A tryptophan on a helix of the target, a thioredoxin family protein from Betaproteobacteria, offers a binder both a broad ring to lean on and an NH to hydrogen bond with. The binder here is an 84-residue minibinder. All structures and effects on binding are computed estimates, untested by experiment.

Target sequence: MNTLSRVLTGLLFALLSSLGVAQDLPTKFDPHRDAAKDVTTAQSLAKATGRRVLVDVGGEWCVWCRMLDRFIASQPPIRALIDSQYVWVKVNYSPENKNTAVLSRWPKIRGYPYLLVLDGAGKLLHAQGVQGLETETEKEADENYDPDRVMAFLNRYATATSVPAQHY

Starting binder: SSDDNDDNEPFKWSEVLESEKKLEELLAEARRLKAEVERKKAAGDEEAARLARELEELYKQYFEQLREIARNFYFPTDEELQQQ

Predicted complex (target, then binder):
């Protein structure tokens, strides 16, 4: 990738962020949103910026979902990785709105949060539950995600398949 | 036919909401007891040590409940599914 292509890619990302495409994406689980539209928006942005889509399926009722949000907010390296490599999109699942149409596209969800990694074309790359991300030791009431496990998960799926192998 | 996901949901909503409510109740009780322990410690009241042990038991129940919720949301690997 030459210098001009890198500059154009960076300018496009900044332009899309300032044009409100990112402002259309939910910052919390909202039963009144159309999640199929939100996922389509996230895929378009991910494709335009060379990122993955990180679909976060859950609800405001879900303690492990709320703990994940607080955990990420408390972990600057993880937050930075997400912001740079992923388009995060929340998909509400609740008695008020189960978002059946969009969720039926993916393997059956056995629990929440259910994290899905998609490429920009919407291809499912990985599905991740709480198991494998939680700490094995009791610490504080709010410290139940393992930073190393979460970082490993995000790093494994963050790069487009062609980018890290082509480092010169 | 259009509501087939009720039979395919990973858990019953009533059980999920009950588990979440119990977790919130344990944490609220633990917070109240923690405040009482701190007040009794500040007053030099020797009952503070007994209440601190009760608080430790409440936290143990809280973490057991939190792990129970996590077990109910288990996502087995493909390898584990083939073994079951």
């Amino acid at each position: 990738m030459n210098t001009l292509s890198r500059v154009l890619t960076g300018l496009l990302f900044a332009l899309l962020s300032s044009l409100g495409v990112a402002q259309d994406l939910p910052t919390k689980f909202d039963p009144h949103r159309d999640a199929a539209k939100d996922v389509t928006t996230a895929q378009s942005l991910a494709k335009a910026t060379g990122r993955r889509v990180l679909v976060d399926v859950g609800g405001e009722w879900c303690v492990w979902c709320r703990m994940l949000d607080r955990f990420i907010a408390s972990q600057p390296p993880i937050r930075a990785l997400i912001d740079s490599q992923y388009v995060w999109v929340k998909v509400n699942y609740s008695p008020e709105n189960k978002n059946t149409a969009v969720l039926s596209r993916w393997p059956k969800i056995r629990g929440y949060p259910y994290l899905l990694v998609l490429d920009g074309a919407g291809k499912l790359l990985h599905a991740q539950g709480v198991q494998g991300l939680e700490t094995e030791t009791e610490k504080e009431a709010d410290e139940n995600y393992d930073p190393d496990r979460v970082m490993a998960f995000l790093n494994r799926y963050a790069t487009a398949t062609s980018v890290p192998a082509q480092h010169y | 036919s259009s509501d087939d996901n009720d039979d395919n949901e990973p858990f019953k909503w009533s059980e999920v909401l009950e588990s979440e409510k119990k977790l919130e109740e344990l944490l609220a009780e633990a917070r109240r007891l923690k405040a009482e322990v701190e007040r009794k410690k500040a007053a030099g009241d020797e009952e503070a040590a007994r209440l601190a042990r009760e608080l430790e038991e409440l936290y143990k129940q809280y973490f057991e409940q939190l792990r129970e919720i996590a077990r109910n949301f288990y996502f087995p690997t493909d390898e584990e599914l083939q073994q079951q």

That tryptophan, target W64, initially meets L66 and A70 of the binder's second helix. The first helix lies along target W61 and V63, and a binder loop reaches target R110 and G111. Each mutant is made from the best design so far.

## Mutant 1: positions 9 and 66

Due to E to R at position 9 and L to E at position 66, the predicted interaction is undermined. Binder E9 originally pairs with target K98, while binder L66 touches target W64, M67 and N144. Charge repulsion or a poorly placed acid could be responsible, but the mutant cannot be positioned reliably.

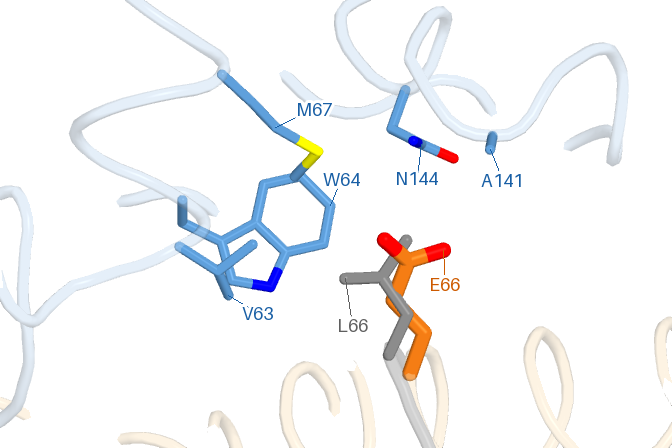
L to E at position 66, overlaid on the earlier pose, with the old side chain gray, the new orange, and target residues including W64 and M67 blue. Dashes in these pictures mark polar contacts in a single prediction; a bond that most other predictions lack is treated as absent in the text.

## Mutant 2: positions 23 and 75

According to the structural model, L to R at position 23 with F to H at position 75 decreases binding. Binder L23 covers target V63, and binder F75 rests on target G111, Y114 and G129. More polar side chains may suit these patches poorly, though the new pose is uncertain.

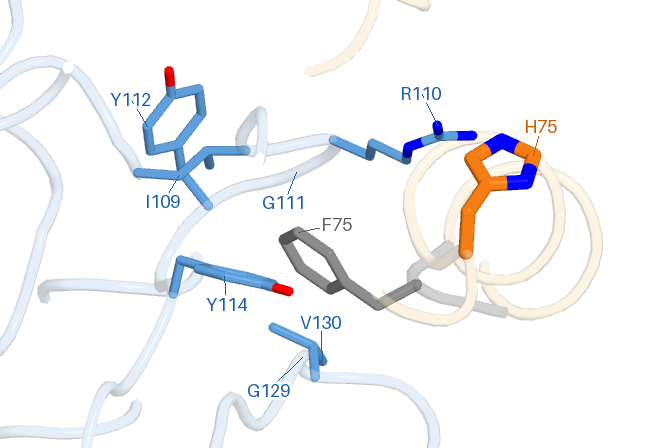
F to H at position 75, near target G111, Y114 and G129.

## Mutant 3: positions 23 and 75

If L to F at position 23 and F to Y at position 75 were made, binding would be expected to stay about the same. Keeping largely nonpolar bulk may explain the contrast with mutant 2, but no dependable pose confirms it. Neither replacement is kept.

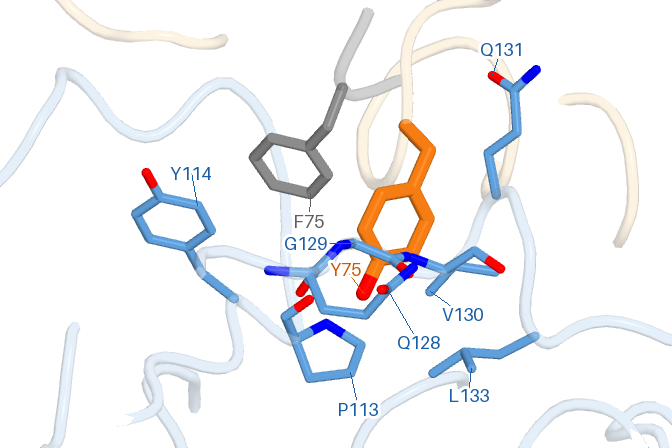
F to Y at position 75, overlaid on the earlier pose near target Y114 and G129.

## Mutant 4: position 20

The predicted verdict on E to L at position 20 is worsened binding. In the first helix, binder E20 hydrogen bonds to the backbone of target V63. Leucine's side chain cannot do this, a plausible cause, although its placement is unresolved.

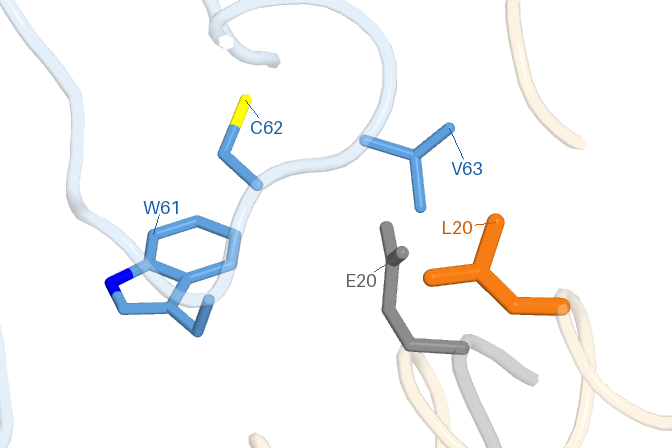
E to L at position 20, beside target W61, C62 and V63.

## Mutant 5: position 24

The mutant with E to R at position 24 parallels the best design so far in modeled binding. Binder E24 loses its salt bridge to target R66, and the arginine finds no lasting partner. The bridge seems to bring little net benefit. The starting design stays.

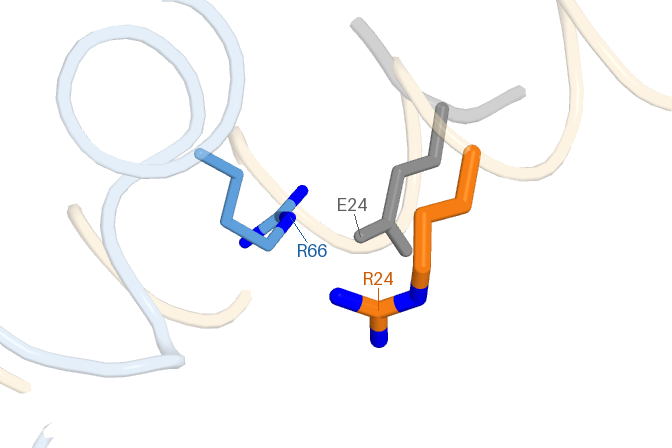
E to R at position 24, with target R66.

## Mutant 6: positions 13 and 20

With W to I at position 13 and E to M at position 20, the interaction is expected to weaken. Binder W13 spans target W61, Y93, S94 and P95, a surface isoleucine probably cannot cover. However, binder E20's hydrogen-bonding group also goes and the pose is unclear, so neither replacement takes sole blame.

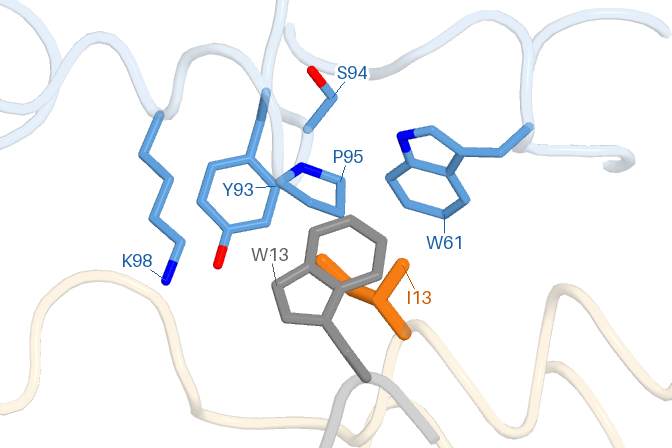
W to I at position 13, among target W61, Y93 and P95.

## Mutant 7: positions 11 and 66

In the model, F to L at position 11 with L to K at position 66 increases binding. Binder position 11, in a loop, lets go of target Y112. Binder K66 still lies against target W64 and hydrogen bonds to target N144, as suits a carbon chain with a polar tip. The pose also shifts, bringing binder L17 to target W61 and binder R31 to target D142, though near the like-charged target R70. Both replacements carry forward.

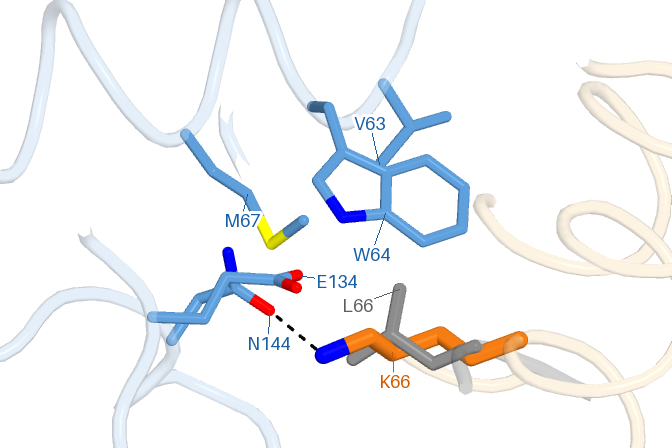
L to K at position 66, near target W64, E134 and N144.

## Mutant 8: position 24

If E to G at position 24 were made, predicted binding would be greatly improved. Glycine gives up the bridge to target R66 and only grazes target V63, but binder L27 now meets target M67, and binder R31 settles against target R70 and D142. Since arginine at position 24 brings no such gain, removing bulk may let the first helix seat better. G24 is kept.

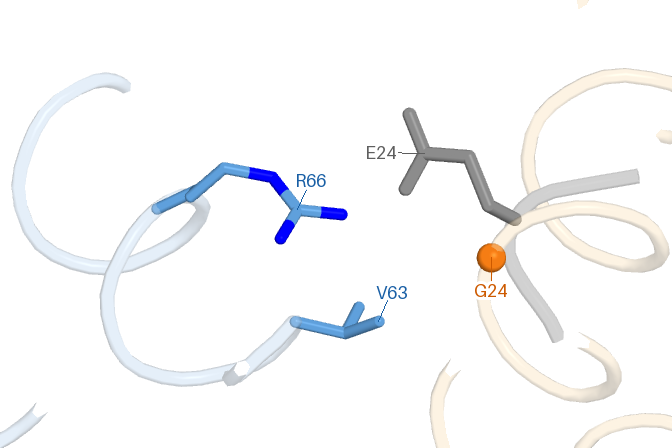
E to G at position 24, beside target V63 and R66.

## Mutant 9: position 76

For P to W at position 76, the computed verdict is steady binding. The loop proline only brushes target R110, whereas tryptophan hydrogen bonds to that residue's backbone and rests on target Q131. These added contacts yield no clear advantage, and proline stays.

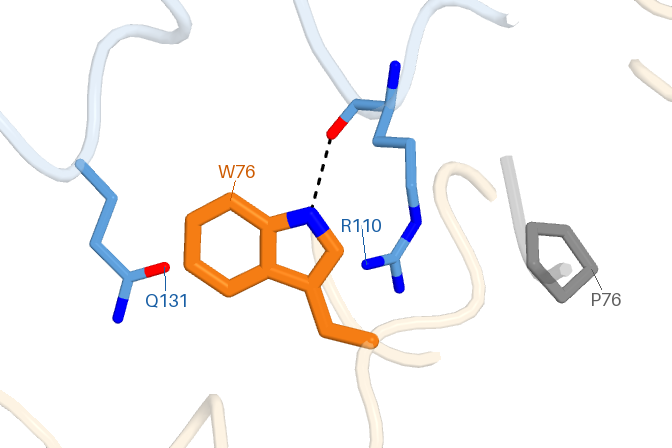
P to W at position 76, near target R110 and Q131, with the old binder overlaid on the new pose.

## Mutant 10: position 62

The mutant with Y to F at position 62 outperforms the best design so far in predicted binding. This second-helix ring keeps its contact with target A141 and adds target M67. Shedding the hydroxyl probably suits these nonpolar neighbors. F62 carries forward.

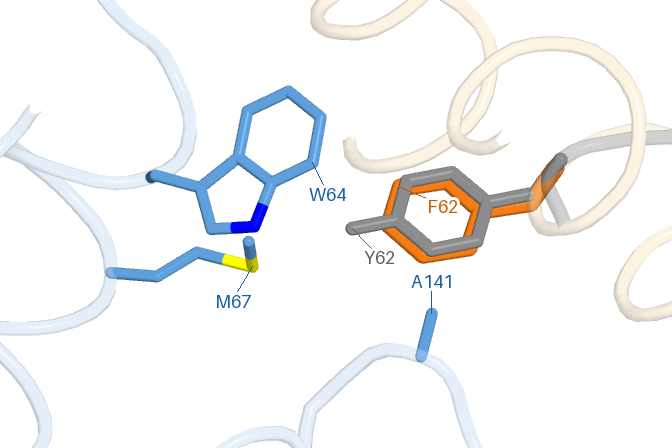
Y to F at position 62, among target W64, M67 and A141.

## Mutant 11: position 8

After N to D at position 8, the modeled interaction is essentially undisturbed. A glancing contact with target K108 becomes a salt bridge, perhaps worth little on a loop where water competes for charges. The replacement is not kept.

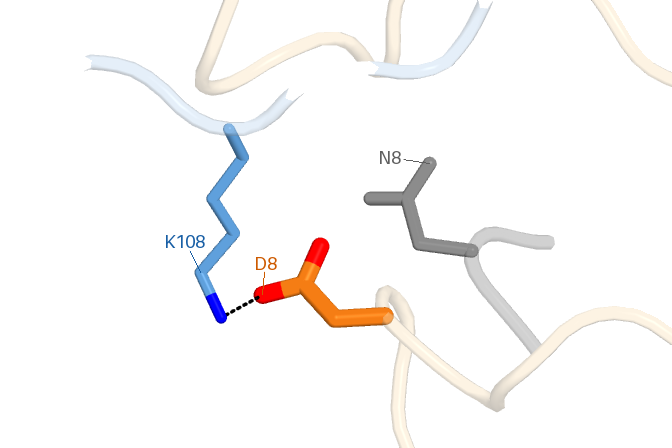
N to D at position 8, with target K108.

## Mutant 12: positions 74 and 76

According to the model, Y to W at position 74 with P to W at position 76 leaves binding about the same. Binder position 74 retains target G111 and Y112 but exchanges R110 for W64 and V130, possibly an even trade. Binder W76 only skims the target. Neither is kept.

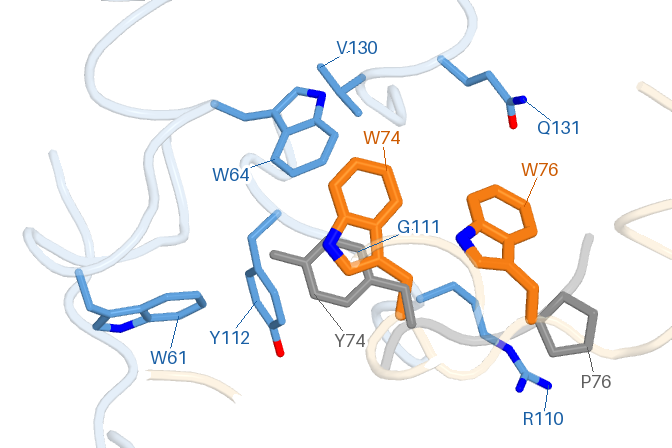
Y to W at position 74 and P to W at position 76, near target W64, R110, Y112 and Q131.

## Mutant 13: position 66

If K to L at position 66 were made, binding would be expected to suffer. Leucine still touches target W64 but loses lysine's hydrogen bond to target N144 and the salt bridge it has by now to target E134. This isolated reversal suggests that a suitable polar group helps here, and lysine stays.

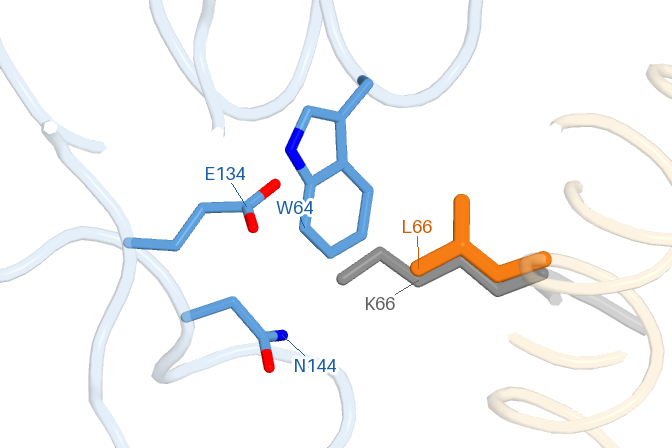
K to L at position 66, near target W64, E134 and N144.

## Mutant 14: positions 66 and 76

The predicted verdict on K to S at position 66 with P to W at position 76 is improved binding. Serine trades lysine's contacts for a hydrogen bond to target W64, which binder F63 now also reaches. Binder W76 engages target Q131 and the R110 backbone. Tryptophan alone makes little difference in mutant 9, hinting at serine or the combination, but serine is never tried alone. Both carry forward.

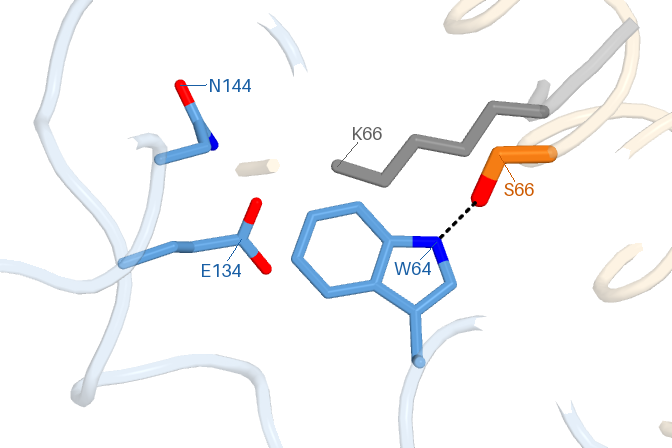
K to S at position 66, near target W64, E134 and N144.

## Mutant 15: position 62

The mutant with F to L at position 62 falls far below the best design so far in computed binding. Binder F62 nestles among target V63, W64, M67 and A141, while leucine scarcely reaches A141. Neighboring binder F63 loses contacts too. The smaller side chain apparently cannot fill the space, so phenylalanine stays.

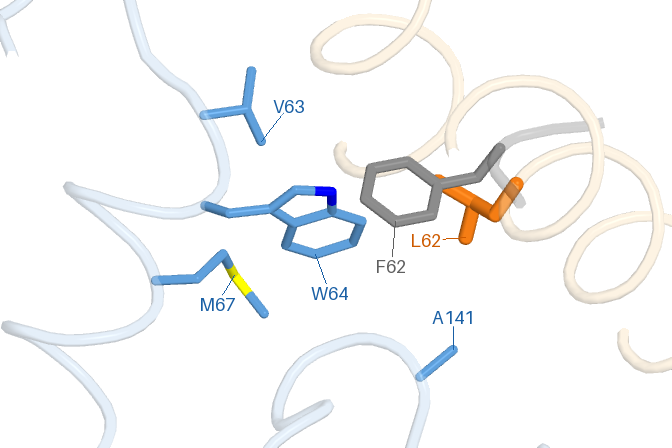
F to L at position 62, among target V63, W64, M67 and A141.

## Mutant 16: positions 4 and 83

With D to Y at position 4 and Q to L at position 83, the predicted interaction hardly changes. Position 4 has no stable partner either way, and position 83 loses only a faint touch on target Q131. Both seem peripheral, and neither replacement is kept.

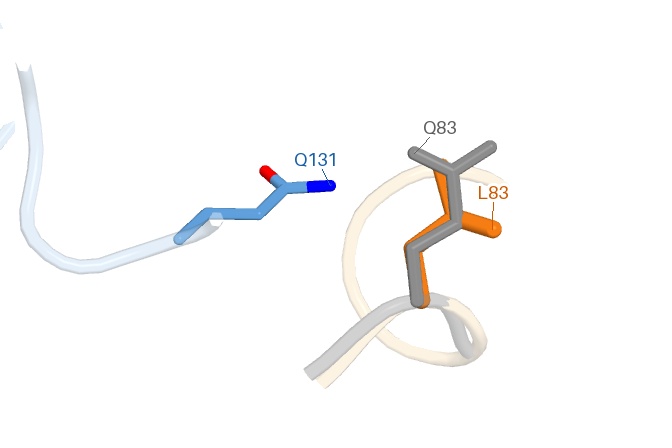
Q to L at position 83, with target Q131.

## What the target wants

Mutant 14 is the best design overall, with predicted binding far better than the start. It differs by L11, G24, F62, S66 and W76.

Final binder: SSDDNDDNEPLKWSEVLESEKKLGELLAEARRLKAEVERKKAAGDEEAARLARELEELYKQFFEQSREIARNFYFWTDEELQQQ

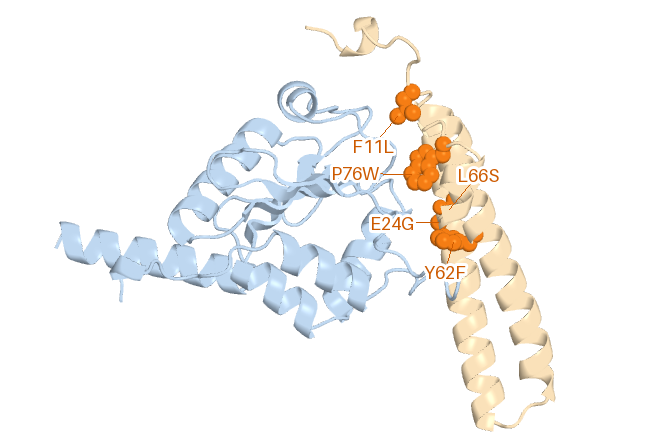
The final complex, with the target pale blue, the binder pale orange, and side chains that differ from the start as orange spheres.

The predictions favor phenylalanine at binder position 62, against the nonpolar patch around target W64 and M67, and glycine at position 24. At position 66 they favor a side chain that hydrogen bonds to the target: lysine or, better, serine accompanied by binder W76. They also support retaining binder W13 over target W61 and Y93, binder E20 at the target V63 backbone, and largely nonpolar residues at positions 23 and 75, though of these only E20 is tested alone.

They disfavor leucine at positions 20, 62 and 66, and the pairing of arginine at 9 with glutamate at 66. An extra salt bridge at position 8 and the replacements near the chain ends offer little predicted gain.